A binder for this site had to cover a mostly helical surface on which leucines and aromatic rings lay among charged side chains. Burying nonpolar groups generally rewards a close fit, whereas charges give up water at a cost unless they find suitable partners. The target was the ArnR1-like winged helix-turn-helix domain-containing protein from a Candidatus Bathyarchaeota archaeon.

Target sequence: MKKFRQSTRGEFIVDLSIRDCSKRRDKLQIIAEILGIARRNALKTQIMYRANLSFTQINDYLNFMLETHLLEKRTENGKDYYRATNNGVRYLQLYCALMDLLSSKDFKSEKLLESLPM

The starting design was a helical minibinder of 74 residues: DPEVERLKRALRRVKRGAKRPTAVRNFRRLRRRIVRLFIRYGEAGDNLDGMEQLIDMLYEVREGIREAKRRAAQ

Co-folded model of the target and the binder:
Amino acid sequence: MKKFRQSTRGEFIVDLSIRDCSKRRDKLQIIAEILGIARRNALKTQIMYRANLSFTQINDYLNFMLETHLLEKRTENGKDYYRATNNGVRYLQLYCALMDLLSSKDFKSEKLLESLPM
Amino acid sequence: DPEVERLKRALRRVKRGAKRPTAVRNFRRLRRRIVRLFIRYGEAGDNLDGMEQLIDMLYEVREGIREAKRRAAQ
């Protein structure tokens, strides 16, 4: 059982409503998106479409994630299915906890003012 | 893992110093280091136990600083 000691909200949100239009996503964000999609068996084309990845990107990410055991692959009826492993699910959960720590107003922050270019 | 243990020690120091004026800065600095380590560990696929411990300690230190600030506001 994963426990995330979020002091106030107690919410652990796996929200992957990621905008894509103006900036290239970080590698970490893309890995987390793929893991979210592949929590259930998913075809390569489903992952590519839902994560908005190019053909080159999807191949690179899937190969990397298979090598690092974040995903596993199963071939049925000539189709390749991808699924997050136990490590992959755990990695996604830790990612979400880190994003909560980064995005929360942890100290009644003036983070908006601090994030402005100086 | 020696970097995980170094980060644990640093987090304990920040928690003990939760009342210090530098506590928030030191917390944010350690949080950044832990995010960078998380990327490397995910790429290696290995030490998720250490990462979970570090993340749990981040929550504990954050709460310690919040409590110290609440007490100072009374």

All structures and effects on binding were computed rather than measured, and may be mistaken. The binder met the target through its second and third helices. Each step altered the baseline, meaning the best design up to that point, and was compared with it. Substitutions always refer to the binder.

The first step was L48N+E63M. Binder L48 packed against target N87, R90 and Y91, while E63 had no steady partner. The variant ranked far worse and could not be placed reliably on the target. Replacing leucine with a smaller, polar amide may have removed needed packing, although the two substitutions were not separated.

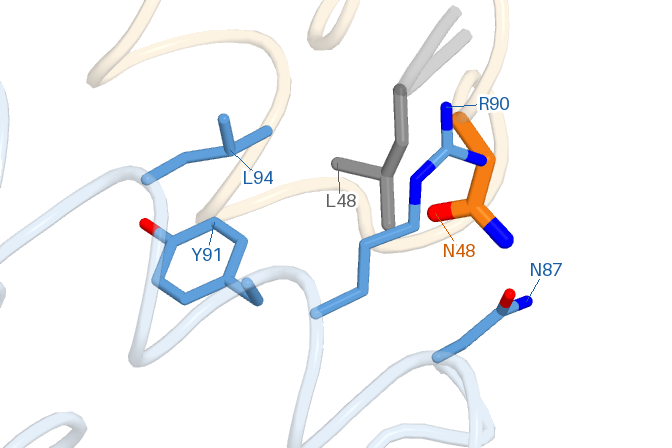
L48N laid onto the earlier pose, with the old side chain in gray, the new one in orange and target N87, R90, Y91 and L94 in blue. Here and below, any dashes link polar atoms that lie close in one sampled model; a bond that most other predictions lack is treated as absent in the text.

D56T changed a third-helix residue that made no lasting contact with the target. Predicted affinity was essentially unchanged, and the baseline was kept. Threonine found no partner either, and the loss of a hydrogen bond from binder R66 to the backbone of target D106 had no evident cost.

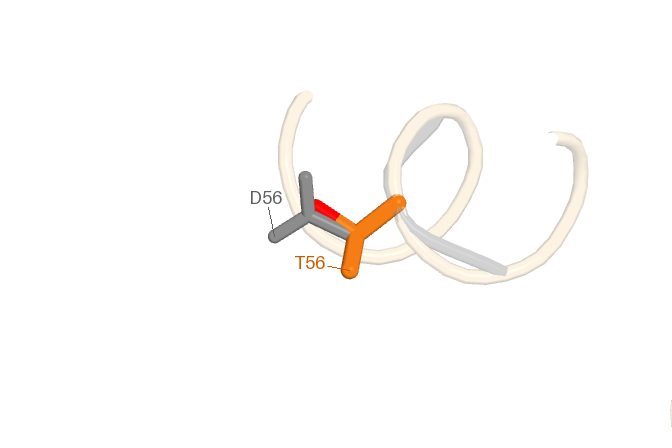
D56T, with no target residue near enough to draw.

R6E+G17N altered the first helix, where neither residue engaged the target. The pair was predicted to strengthen binding and was carried forward. The new side chains also stayed clear of the target, but binder M51 gained packing on target L94 and binder R66 on target E110, while binder R31 lost its salt bridge to target D106. An indirect effect through charge or helix stability was plausible, though neither substitution could be credited alone.

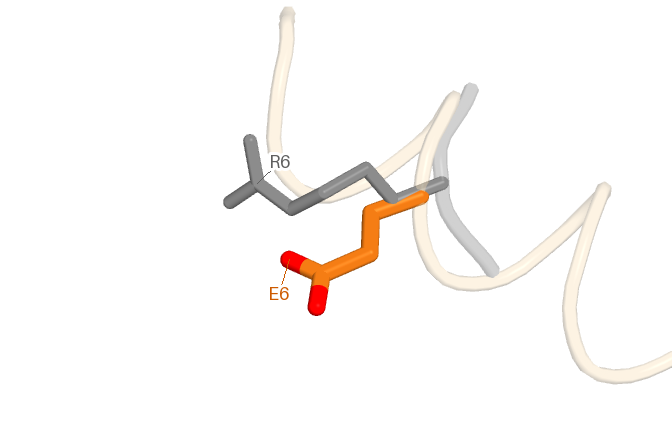
R6E, with no target residue within drawing range.

E3D shortened another first-helix residue without a steady partner. This was disfavored by the calculation. Aspartate made no stable contact, and binder R66 stopped packing on target E110. Aspartate generally suits helices less well than glutamate, but the contacts offered no direct explanation.

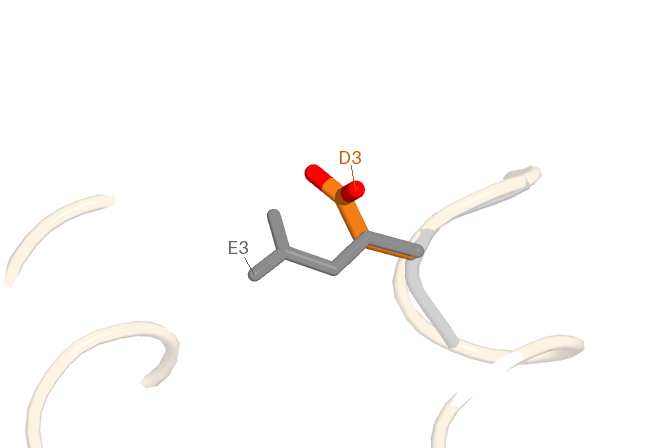
E3D, with no target residue close enough to show.

In the baseline, binder L48 now lay against target R90, Y91 and L94, and binder R66 formed salt bridges with target D106 and E110. With L48V+R66K, predicted affinity fell sharply. Valine retained only R90, and lysine rested on target D106 and F107 without either salt bridge. Shorter reach at both positions may have been responsible.

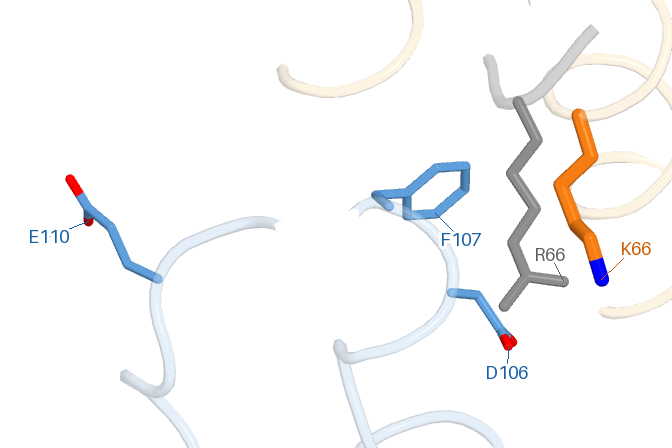
R66K beside target D106, F107 and E110.

I39W+I65V enlarged the residue touching target L28 and trimmed one touching target F107. The design ranked worse. Tryptophan kept L28 and added target D26, and valine still met F107, but the backbone hydrogen bond from binder F38 to target Y91 disappeared, as did binder M51's contact with target L94. The bulky ring may have disturbed the neighboring fit, though valine could also have contributed.

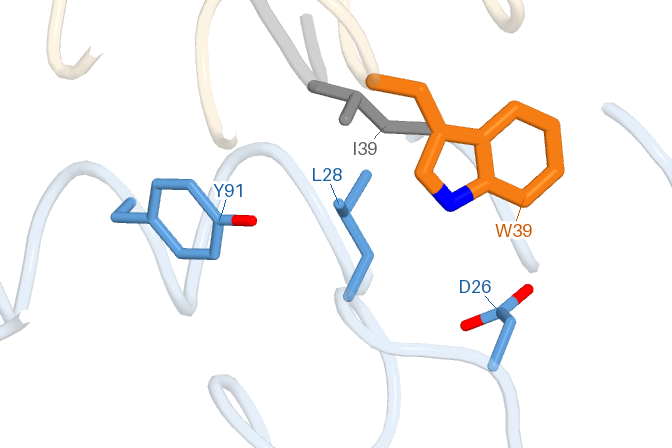
I39W with target D26, L28 and Y91.

E52D+I65V paired the same trimming beside target F107 with a change to binder E52, which formed a salt bridge with target R90 and packed on target L94. The combination was expected to reduce affinity greatly, and no dependable pose emerged. Aspartate was perhaps too short to serve both partners, but its effect was not isolated.

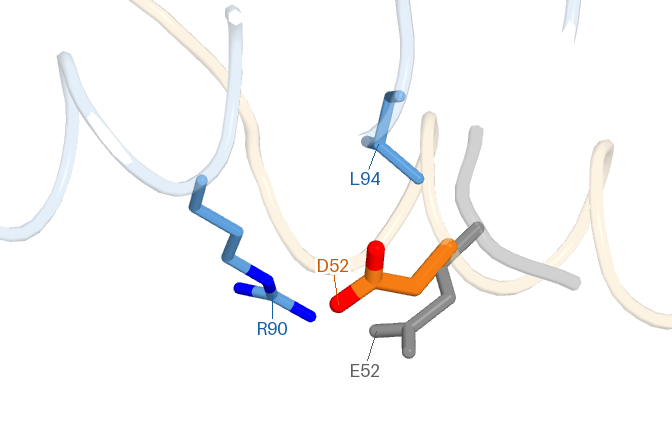
E52D laid onto the earlier pose, near target R90 and L94.

L48I+D49Q changed the leucine on target R90, Y91 and L94 together with the aspartate that paired with R90. Predicted affinity fell. Isoleucine touched target N87 and R90 but left Y91 and L94, and glutamine only grazed R90. Branching near the backbone and removal of the negative charge were both plausible causes.

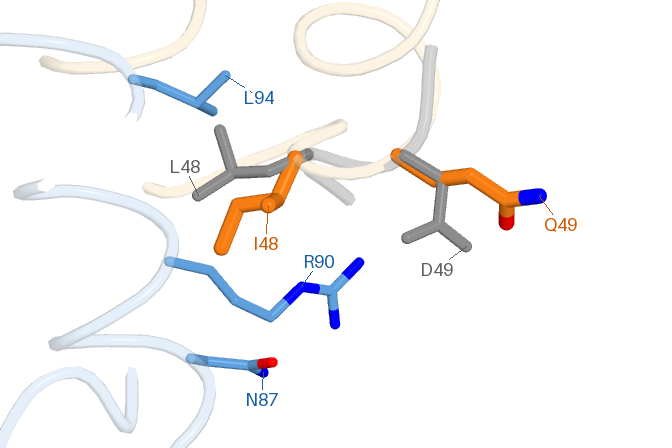
L48I+D49Q with target N87, R90 and L94.

Next came I34M+Y59F. Binder I34 scarcely reached target L98, whereas Y59 packed on target A97 and L101 and hydrogen-bonded to D100 and the A97 backbone. The calculation disfavored the pair. Methionine settled against L98 and phenylalanine preserved the ring's packing, but the hydrogen bonds went with the hydroxyl. Binder V35 and I55 also lost target L102 and L98, respectively, so the added packing may simply have displaced existing contacts.

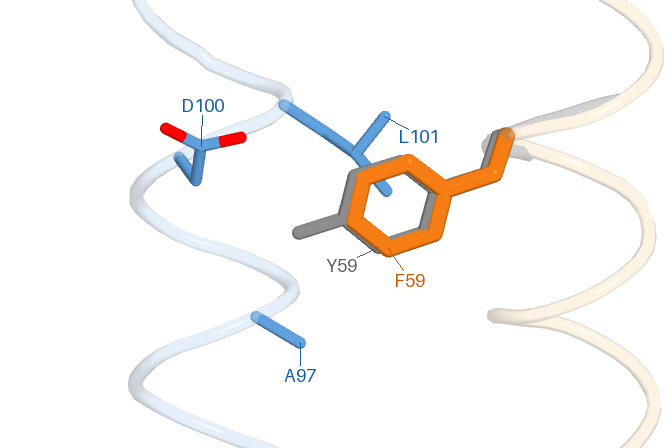
Y59F beside target A97, D100 and L101.

E43T replaced a glutamate that formed a salt bridge with target K27 and lay against target F64. It was predicted to weaken binding. Threonine packed on target F64 and L70, which apparently did not make up for the lost charge pair and the hydrogen bond lost between binder F38 and target Y91.

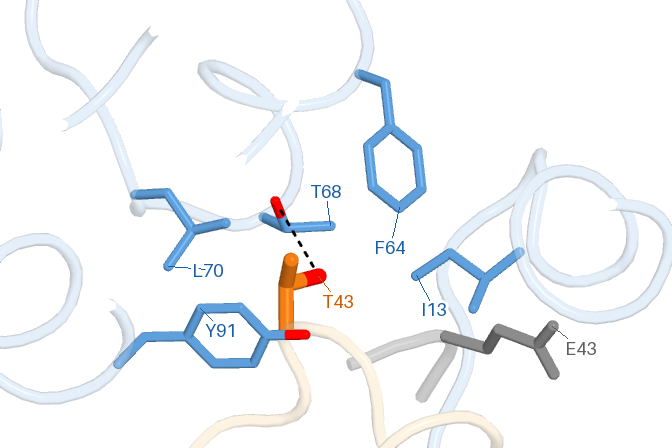
E43T among target I13, F64, T68, L70 and Y91.

L48V+D49Q returned to the leucine on target R90, Y91 and L94 and the aspartate bridging to R90. This variant ranked far worse. Valine touched only R90, and glutamine had no steady contact. Because the design differed from L48I+D49Q only at position 48, the larger penalty suggested that side-chain size mattered there.

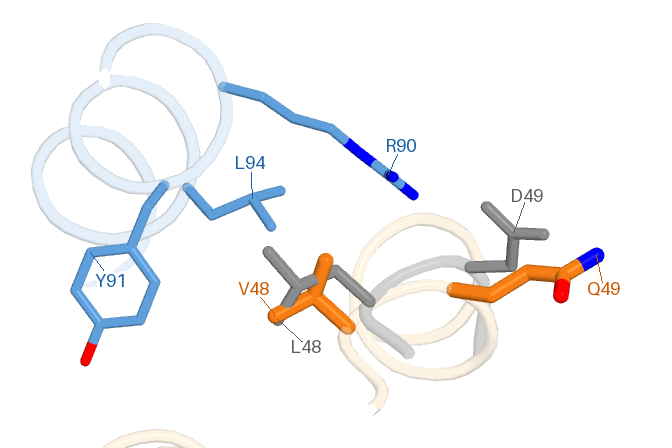
L48V+D49Q near target R90, Y91 and L94.

R31K+R66E acted at the other end of the site. Binder R31 packed on target L101 and L102 and hydrogen-bonded to the L101 backbone, while R66 paired with target D106 and E110. A large drop in affinity was predicted. Lysine at 31 kept L101 and bridged to both acids but lost L102, and glutamate at 66 touched only target F107. Placing a negative charge near the acidic pair was a likely contributor.

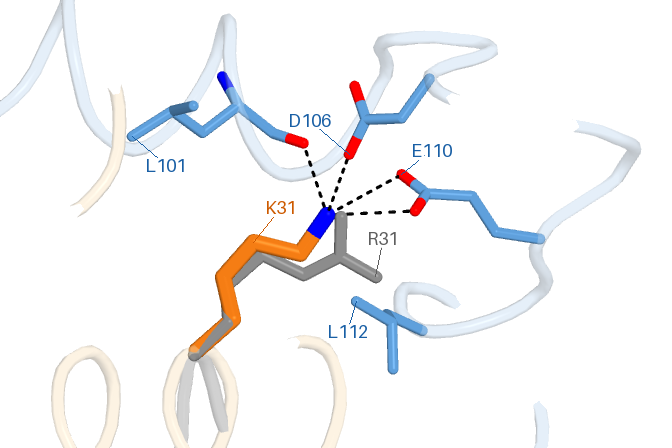
R31K with target L101, D106, E110 and L112.

R66K was then tested alone, again replacing the arginine bridged to target D106 and E110. It was expected to reduce affinity. Lysine lay on target D106 and F107 without salt bridges, suggesting that arginine's reach and broad guanidinium group mattered beyond charge. The penalty was smaller than with L48V+R66K, which further implicated valine at 48.

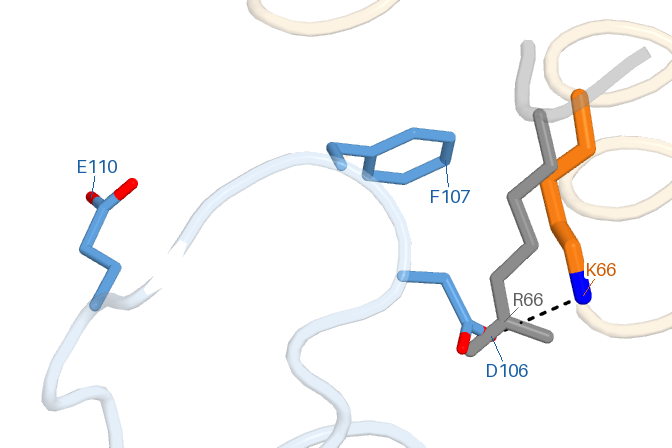
R66K near target D106, F107 and E110.

F27I+V35M changed the residues resting on target F107 and L102, respectively. The calculation strongly disfavored it. Isoleucine still touched F107 and methionine spread across target L98, M99 and L102, but the binder shifted and its R31 lost hold of target L101. The longer methionine or the missing aromatic ring could have unseated the second helix.

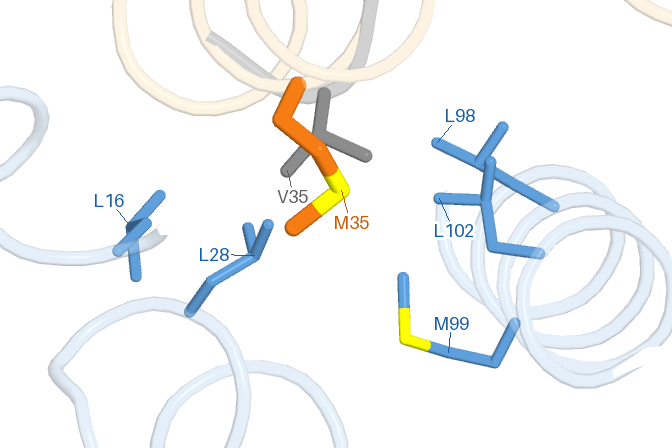
V35M among target L16, L28, L98, M99 and L102.

D49E lengthened the acid that paired with target R90. The result ranked worse. Glutamate hardly reached R90 despite carrying the same charge, so this salt bridge seemed to depend on aspartate's geometry.

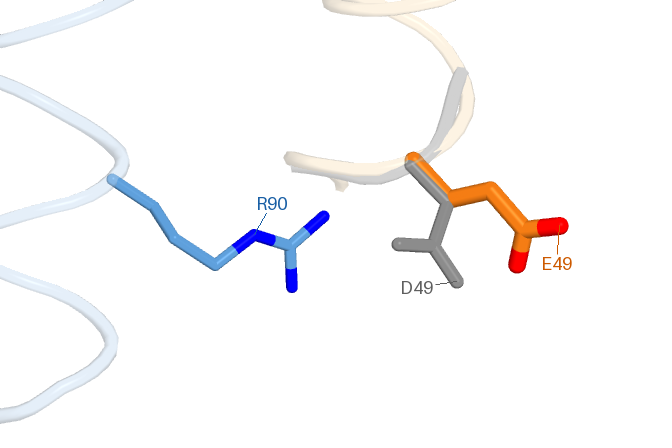
D49E beside target R90.

L48H put an imidazole in place of the leucine against target R90, Y91 and L94. Predicted affinity rose markedly, and the variant became the baseline. Histidine packed on target N87, R90 and Y91 and hydrogen-bonded to the N87 backbone. Its flat ring probably suited this partly polar patch by supplying both a hydrogen bond and a broader packing surface than asparagine, valine or isoleucine.

The pose also moved. Binder V24 and F27 left target F107, and binder R31 gave up its hydrogen bond to the target L101 backbone while gaining F107 and a salt bridge to target E110. Binder R28 reached E110 too, so some of the benefit may have come from this rearrangement.

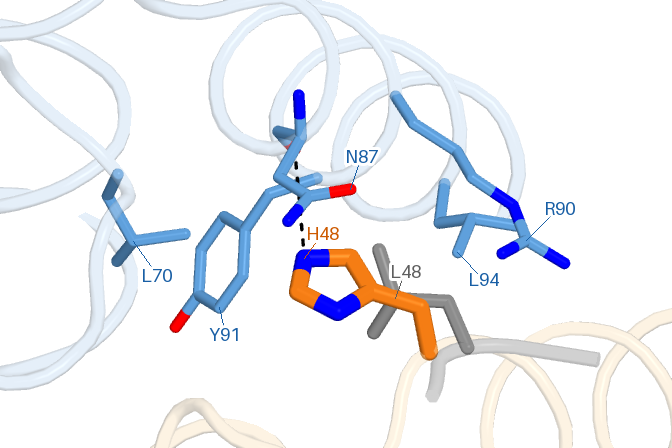
L48H with target L70, N87, R90, Y91 and L94.

F38L+E52R replaced the ring that spanned target L28, L94 and L98 and the glutamate that engaged target R90 and L94. The pair was predicted to weaken binding severely, and its placement on the target was uncertain. Less nonpolar bulk and a positive charge facing R90 could each have contributed.

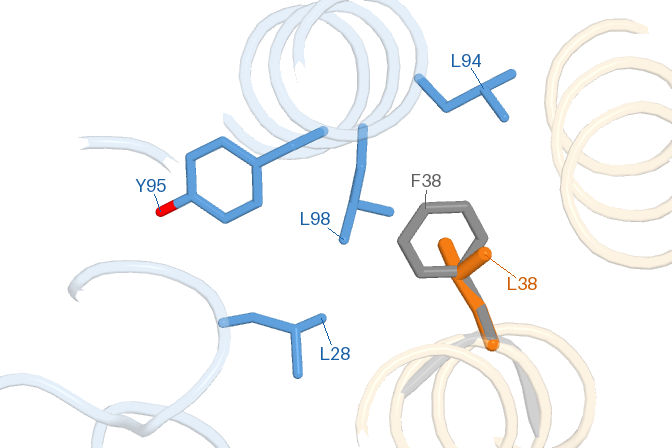
F38L laid onto the earlier pose, among target L28, L94, Y95 and L98.

E52F changed that same glutamate, the partner of target R90 and L94, on its own. Predicted affinity declined. Phenylalanine kept the packing on L94 but could not form the salt bridge. Together with the aspartate and arginine variants, this suggested that the position called for both negative charge and length.

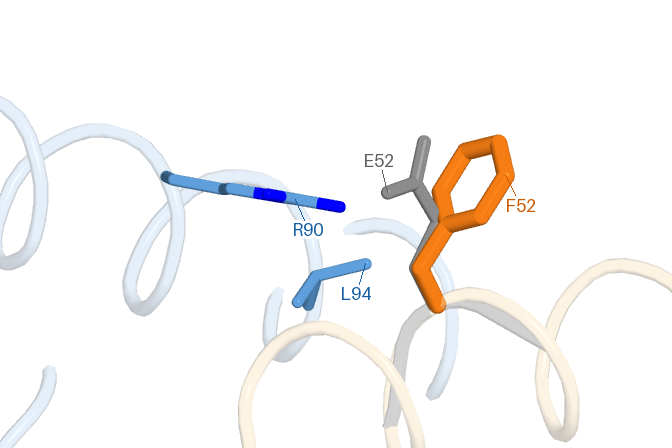
E52F beside target R90 and L94.

The best design overall carried R6E+G17N+L48H. It ranked far better than the start, and its interface was predicted with confidence.

Final sequence: DPEVEELKRALRRVKRNAKRPTAVRNFRRLRRRIVRLFIRYGEAGDNHDGMEQLIDMLYEVREGIREAKRRAAQ

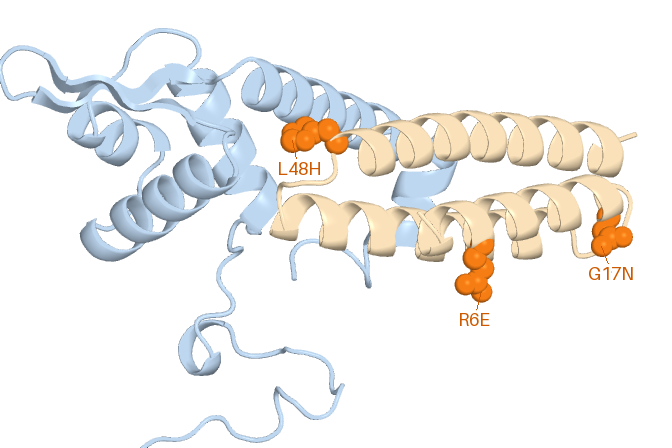
The final complex, with the target in pale blue, the binder in pale orange and the side chains that differ from the start as orange spheres.

The predictions favored a nonpolar center with well-matched polar groups at either end. In the final model, binder F38, I39, I55, L58 and Y59 together covered target L28, L94, A97, L98 and L101, and combinations that resized central side chains fared poorly. At one end, the calculation preferred histidine at binder position 48 against target N87, R90 and Y91, with aspartate at 49 and glutamate at 52 paired to R90. Glutamate was also preferred to threonine at 43, near target K27.

At the other end, target D106 and E110 drew positive side chains, supplied in the final model by binder R28, R31, R32 and K69. Arginine was favored over lysine at 66 in the earlier pose, although it was not among the final contacts. The predictions argued against small or β-branched residues at 48, altering the length or charge of the acids facing target R90, placing negative charge near the target's acidic pair, and giving up salt bridges for extra packing.